User: What surface does this minibinder cover on its target, a PEP-CTERM/exosortase system-associated acyltransferase from Azohydromonas?

Target: MENNTLIDRFTRHFDLLPARDAASRREVLRLRHAVYCEELGYEPVTPSGLEQDEFDAHSSFALLRHRASGRTAGCVRLIRHPGHEGWRFPFERACGERLHPDYMDPAHRAGASEVSRLAVHQDFRRRRGEHDTPVGSGAPVSDISDRQYPLIAMGLFLAATALILNHGSEQSFVMVEPRLSRLLGSCGLNYTPVGELVEHHGLRGPYRTQRAEMLQYLRPESRALLEHLRDVLR

Starting binder: MDDSLDFKAILGDQDDEEDEMLFLLLLPAIDDDDEFESEDDFTEEHLDNLRYLYDNEKSNFEKVGDMSFEEFIKYAFEKLK

This is the structural model for those sequences.
Amino acid sequence: MENNTLIDRFTRHFDLLPARDAASRREVLRLRHAVYCEELGYEPVTPSGLEQDEFDAHSSFALLRHRASGRTAGCVRLIRHPGHEGWRFPFERACGERLHPDYMDPAHRAGASEVSRLAVHQDFRRRRGEHDTPVGSGAPVSDISDRQYPLIAMGLFLAATALILNHGSEQSFVMVEPRLSRLLGSCGLNYTPVGELVEHHGLRGPYRTQRAEMLQYLRPESRALLEHLRDVLR
Amino acid sequence: MDDSLDFKAILGDQDDEEDEMLFLLLLPAIDDDDEFESEDDFTEEHLDNLRYLYDNEKSNFEKVGDMSFEEFIKYAFEKLK
Repeated sequence: MENNTLIDRFTRHFDLLPARDAASRREVLRLRHAVYCEELGYEPVTPSGLEQDEFDAHSSFALLRHRASGRTAGCVRLIRHPGHEGWRFPFERACGERLHPDYMDPAHRAGASEVSRLAVHQDFRRRRGEHDTPVGSGAPVSDISDRQYPLIAMGLFLAATALILNHGSEQSFVMVEPRLSRLLGSCGLNYTPVGELVEHHGLRGPYRTQRAEMLQYLRPESRALLEHLRDVLR
Repeated sequence: MDDSLDFKAILGDQDDEEDEMLFLLLLPAIDDDDEFESEDDFTEEHLDNLRYLYDNEKSNFEKVGDMSFEEFIKYAFEKLK
């Protein structure tokens, strides 16, 4: 028990990997399809079994691998500004005039980014009693306890932060439900609201973090895991 | 299309489980094998971490409100058992 730090708990069972080659990028797109198209129904099911959009072309990806099964358990996308004048991030298109007038420092627009498509496969989320039936729809992840599932979320939150920092973004944005913004803040990942809420599968709003704030509130163990992920995702 | 970070896509349908997630993420001394049958099963390290959360981060727990520290320990046990 003497090495039960957050990084030890995480790395015992999971790896974060950059998804740069065609095969690993396809794994991210397949996971997005499983979650956003098949499970949640937010996007149409596609014949290819891949969920993708126009923003993927200038994005960085990370995937979370469960070591024992070899399965892709989660993913996250960082959309980078492509340098085209007049180009707008998804959050800008969704919020429009609901953005606060000073939501973005224009001096840092070219280096800005947006986190999106952070997803965990349903087989890697905590199961309740209703889900204890022995269903053969996917391989069970028998070596993950109920106490390990939050580590997946924390790993992906810190992976998103690592992608932002490695890109050199001074400002990064996310569209989230207020309750998820609160959870992120409780984890030491401060995001400031920069617009009004909009209705889309529930109330969501645009939030911003700045480079100076990204490390400021992290606990020592979270910072250690973040620095590990920065090295892994370099 | 939905480009937001979505609570369901990350954590599933767990509206009343946010505080459990916070305890699991923020109490680094909890091992995979820990079984809590009563509050007495919390080690001194668990209690030190709970004191830190209570003193410094109580406002992050939506349902904690004006709990005393003793009530907060009971609440953590109920979420972690």

Reply: It covers hydrophobic patches on strands and helices, along with surrounding loops rich in arginine. All structures and binding outcomes here come from prediction, not measurement.

User: Call the best design so far the template, and apply each mutation to it. Does Glu18Arg hurt binding?

Reply: No, predicted binding is essentially unchanged, so the template stays. In the binder's second helix, Glu18 forms salt bridges with target Arg179 and Arg182, whereas arginine puts a like charge beside Arg182. Those bridges appear dispensable.

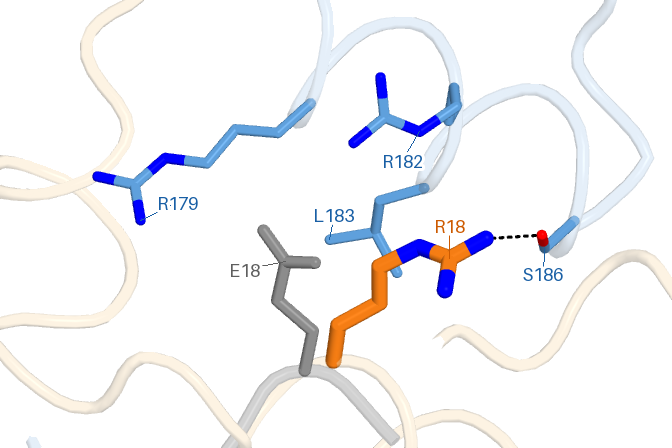
Glu18Arg near target Arg179 and Arg182, with the old side chain gray, the new one orange and target residues blue. Only one of the repeated predictions is pictured each time, with dashes for its possible hydrogen bonds; the discussion ignores those that don't recur across predictions.

User: Briefly, what do Pro28Glu and Asn60Leu do to binding?

Reply: They have no real predicted effect, and neither is kept. Glu28, in the second helix, bridges to target Arg219, while binder position 60 loses its backbone hydrogen bond to target Arg182. The pose shifts, and gains may offset losses.

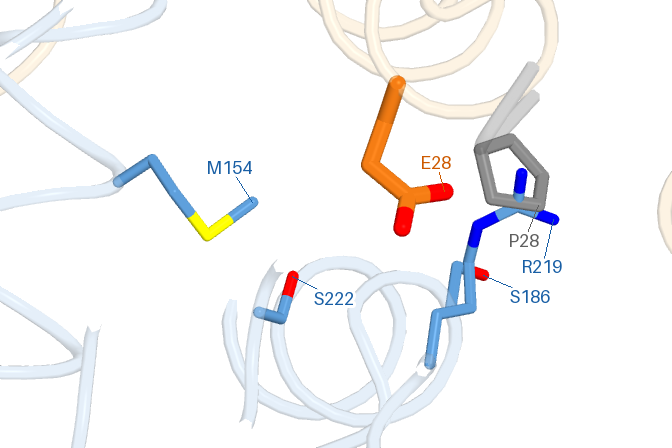
Pro28Glu near target Arg219, with the old binder overlaid on the new pose.

User: Is the design with Asn49Trp and Phe61Tyr stronger or weaker than the template?

Reply: Stronger, as modelled, and it becomes the template. Neither old residue makes a lasting contact. Trp49, in the third helix, now rests against target Arg219, and loop residue Tyr61 grazes target Leu183 and Ser186. The binder resettles, bringing its Phe23 and Leu27 onto target Pro150. Neither mutation can be credited alone.

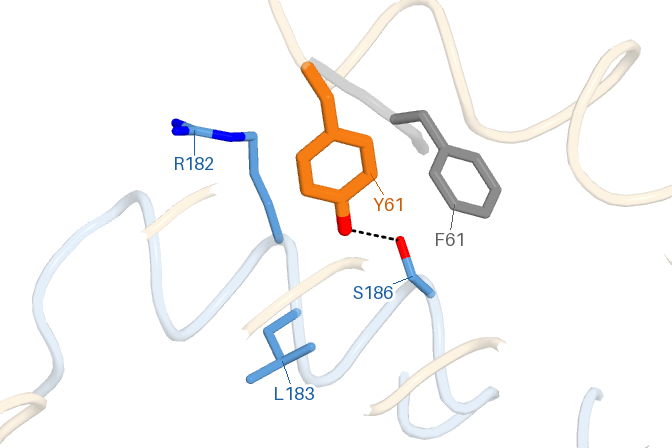
Phe61Tyr beside target Arg182, Leu183 and Ser186.

User: Is Pro28Phe an improvement over the template?

Reply: Yes, a predicted improvement, and it carries forward. Proline only skims the surface, whereas phenylalanine nestles among target Pro150, Met154, Leu183, Ser186 and Cys187, and its backbone hydrogen-bonds to Arg219. The ring probably helps by covering this largely nonpolar patch.

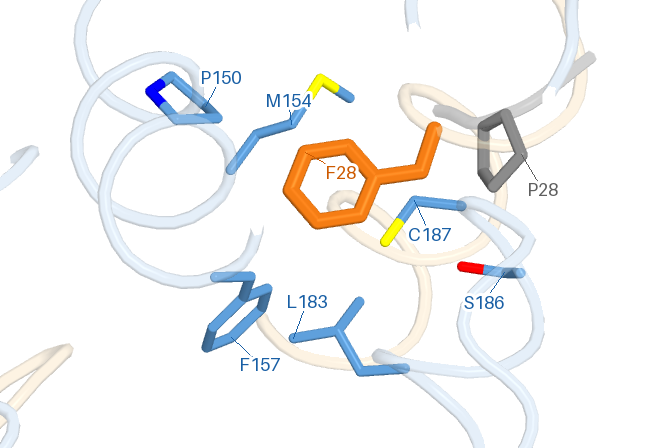
Pro28Phe among target Pro150, Met154, Leu183 and Cys187, with the old binder overlaid.

User: Do Asp19Arg and Phe23Tyr hurt binding?

Reply: Yes, predicted binding falls sharply, and both are dropped. In the second helix, position 19 loses its salt bridge to target Arg128, while Tyr23 keeps target Pro150 but loses Arg126. Reversing a charge near an arginine-rich loop is plausibly costly, though tyrosine may contribute.

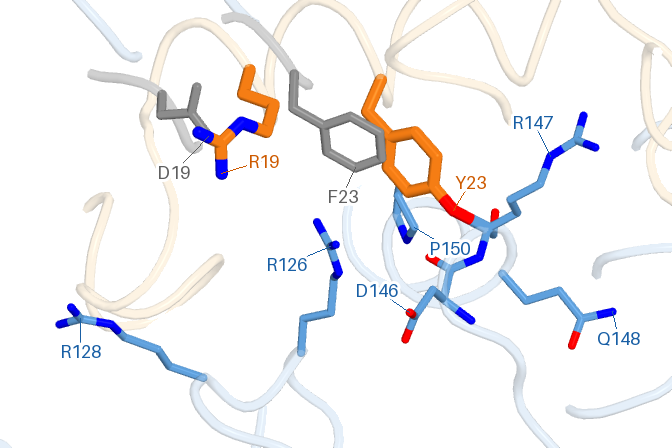
Asp19Arg and Phe23Tyr near target Arg126, Arg128 and Pro150.

User: In short, how do Asp2Ser and Asp32Glu affect binding?

Reply: The computed result is about level, so the template stands. Both sit in loops. Ser2 hydrogen-bonds to target Glu43 and Arg117, where aspartate makes little contact. Glu32 trades a salt bridge with target Arg9 for one with Arg12. The added contacts bring no evident benefit.

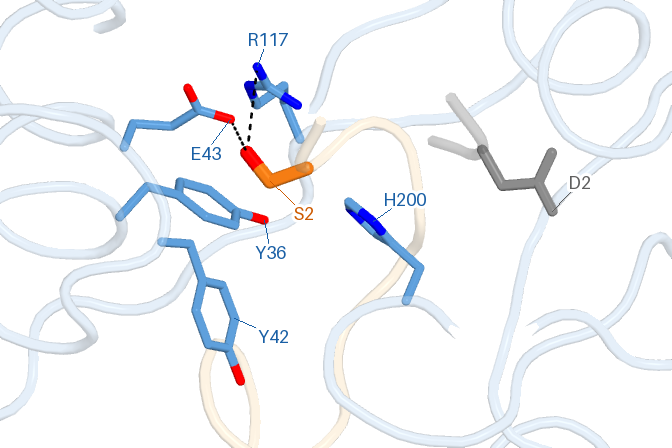
Asp2Ser near target Glu43 and Arg117, with the old binder overlaid.

User: Do Ser4Asp and Tyr61Gln make a stronger or weaker binder?

Reply: Much weaker, by prediction, so neither stays. Loop position 4 lies against target Met175 either way, while Gln61 loses tyrosine's hydrogen bond to target Arg182. That loss or the new charge beside methionine could be responsible.

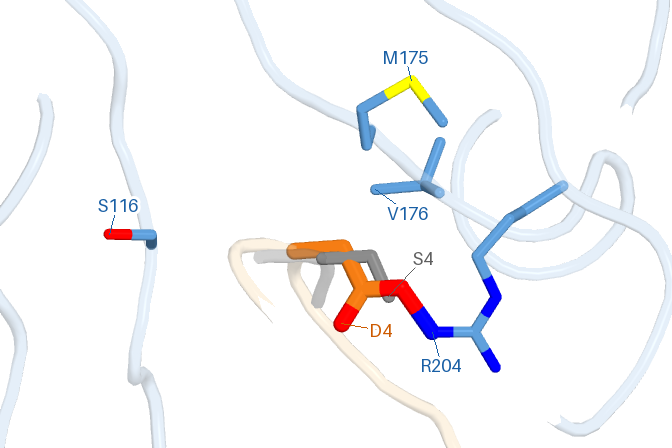
Ser4Asp beside target Met175 and Arg204.

User: Do Phe23Tyr and Phe28Trp improve on the template?

Reply: No, they are a predicted step backward and are discarded. Tyr23 adds a hydrogen bond to the backbone of target Asp146. Trp28 reaches target Leu158 and Ser222 but leaves Pro150, Leu183 and Ser186. The larger ring may fit less well, although Phe23Tyr now appears in two weaker designs.

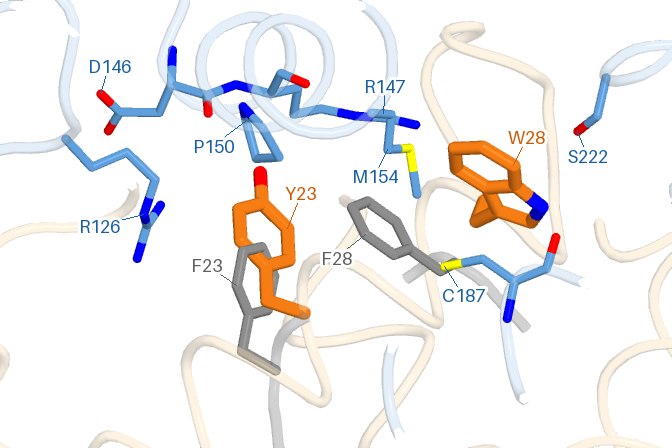
Phe23Tyr and Phe28Trp near target Asp146, Pro150, Met154 and Ser222.

User: Do Phe7Met and Phe28Arg harm binding?

Reply: Yes, severely in the model, and the template stays. Arg28 abandons the nonpolar patch and sits against the like-charged target Arg219. Met7, in the first helix, loses a backbone hydrogen bond to target Glu177. The uncovered patch is a likely cause, but the effects are not separated.

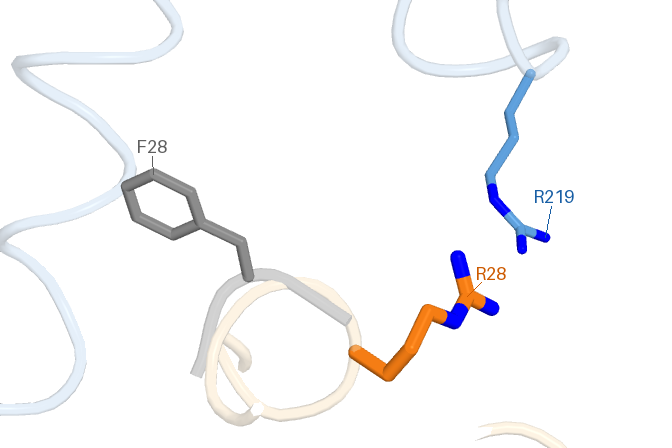
Phe28Arg beside target Arg219, with the old binder overlaid.

User: Briefly, what about Met1Gly with Trp49Asn?

Reply: They improve predicted binding, giving a new template. Terminal Gly1 only brushes target Glu43, which methionine leans on, and Asn49 gives up target Arg219. Elsewhere, binder Glu17 and Asp19 gain salt bridges to target Arg182 and Arg126, respectively, which may explain the gain. Trp49 is evidently unnecessary here.

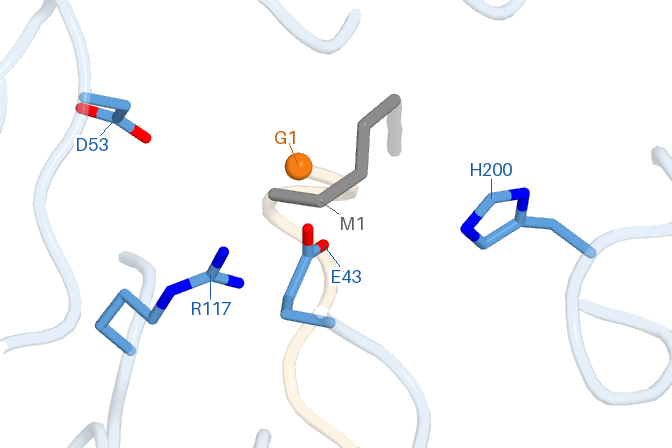
Met1Gly near target Glu43 and Arg117.

User: Is the design with Glu20Gln and Tyr52Asp stronger or weaker?

Reply: Far weaker, as computed, and it is set aside. Gln20, in the second helix, loses the salt bridge to target Arg182. Asp52, in the third, loses tyrosine's contact with target Arg219. The pose also shifts, suggesting that one or both original residues help seat the binder.

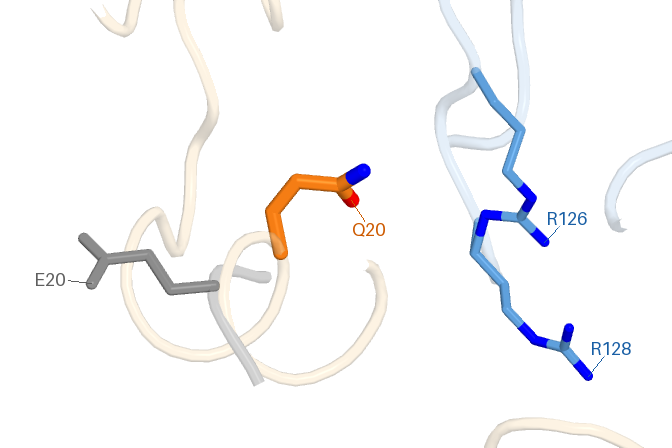
Glu20Gln near target Arg126 and Arg128, with the old binder overlaid.

User: Are Asp15Gln and Asp34Trp an improvement?

Reply: No, they are a large predicted step backward, and neither is kept. Gln15 loses a faint contact with target Arg179, while Trp34 retains the backbone hydrogen bond to target Arg147. These loop contacts explain little, but removing two acids may matter against so many arginines, and binder Glu17 and Asp19 also lose their bridges.

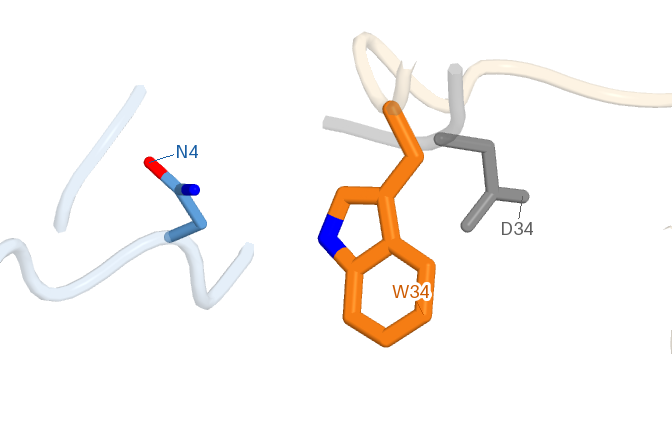
Asp34Trp near target Asn4, with the old binder overlaid.

User: Does Ala9Ile hurt binding?

Reply: Yes, predicted binding suffers greatly, so alanine stays. In the first helix, Ala9 sits against target Tyr36 and pairs backbone to backbone with Val120. Isoleucine keeps both and adds target Val35, Leu40 and Ala119, but binder Asp6 stops packing against target Tyr42. The branched side chain probably crowds a snug site.

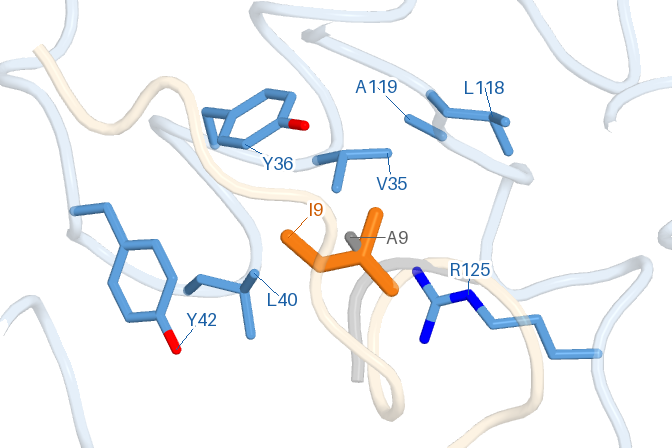
Ala9Ile among target Val35, Tyr36, Leu40 and Ala119.

User: In brief, what does Lys8Glu do?

Reply: It has essentially no predicted effect, and lysine remains. Either side chain lies against target Leu40, although glutamate also approaches the like-charged Glu39. Charge seems to matter little at this first-helix position.

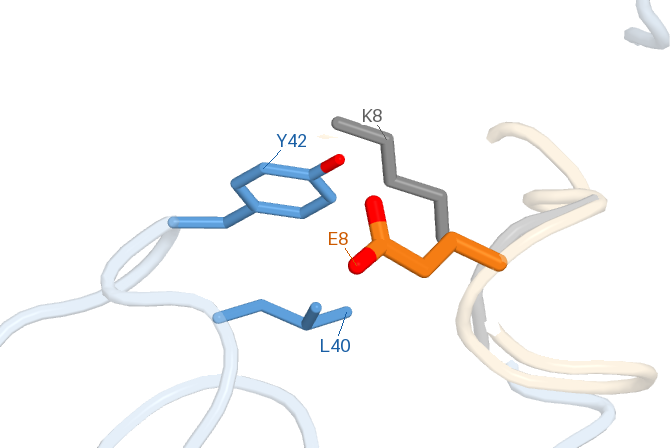
Lys8Glu beside target Leu40 and Tyr42.

User: Do Phe7Leu and Tyr61Phe give stronger or weaker binding?

Reply: Neither, the prediction is about on par, and the template holds. Leu7 preserves the backbone hydrogen bond to target Glu177 and the packing against Arg179 and Leu180. Phe61 loses contact with target Arg182, which seems tolerable in this pairing.

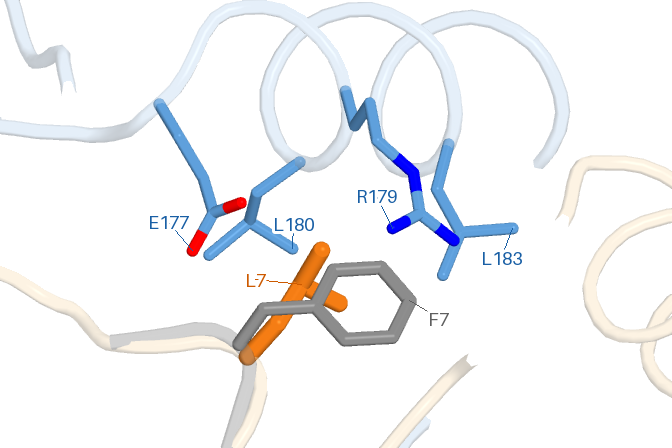
Phe7Leu near target Glu177, Arg179 and Leu180.

User: Do Asp31Leu and Asp34Pro improve on the template?

Reply: No, predicted binding is worse, and both are dropped. Loop position 31 hardly reaches the target either way. Pro34 loses the backbone hydrogen bond to target Arg147, perhaps because proline restricts the backbone and lacks an amide hydrogen. Again, two acids disappear.

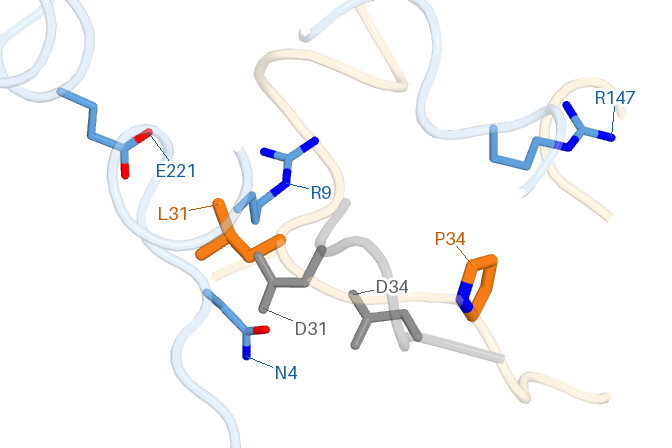
Asp31Leu and Asp34Pro near target Asn4, Arg9 and Arg147.

User: Does Phe7Tyr hurt binding?

Reply: No, expected binding is essentially unchanged, and phenylalanine stays. Tyrosine makes the same contacts with target Glu177, Arg179 and Leu180, so its hydroxyl seems to add little.

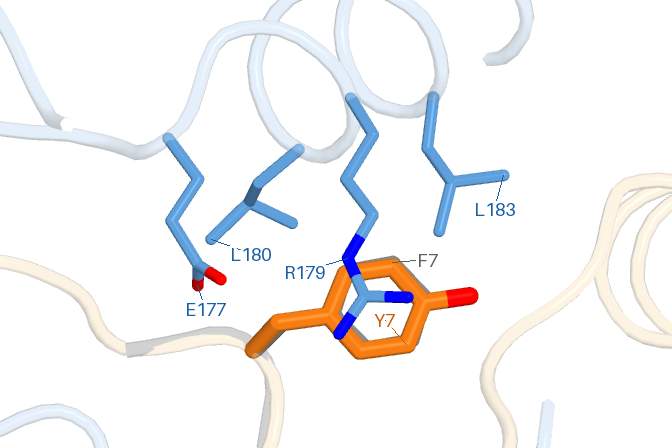
Phe7Tyr near target Glu177, Arg179 and Leu180.

User: Which design is best overall?

Reply: The one carrying Met1Gly, Pro28Phe and Phe61Tyr, with position 49 back to asparagine. It is predicted to bind far better than the start.

Its sequence: GDDSLDFKAILGDQDDEEDEMLFLLLLFAIDDDDEFESEDDFTEEHLDNLRYLYDNEKSNYEKVGDMSFEEFIKYAFEKLK

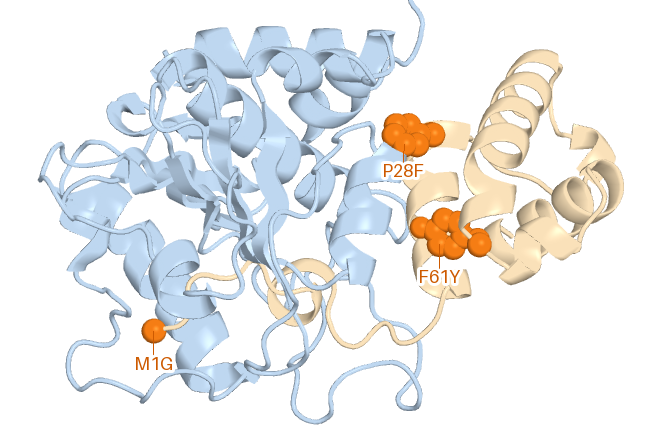
The final complex, with the target pale blue, the binder pale orange and side chains that differ from the start as orange spheres.

User: What does this target want from a binder?

Reply: The predictions favor a hydrophobic second helix, with binder Phe23, Leu24, Leu27 and Phe28 covering the region around target Pro150, Met154, Leu183 and Cys187. Phe28 has the clearest individual support. Near the binder's N-terminus, Leu5 pairs with the backbone of target Met175, position 9 favors small alanine, and position 7 accepts phenylalanine, tyrosine or apparently leucine.

Around that core, the predictions favor acids at binder positions 19, 20 and 34 and tyrosines at 52 and 61, all meeting target arginines, with phenylalanine also tolerated at 61. That evidence comes from paired mutations, so it is less certain. They argue against bulk at 9 and, more tentatively, against arginine at 19 or 28, aspartate at 4 and stripping acids from the loops.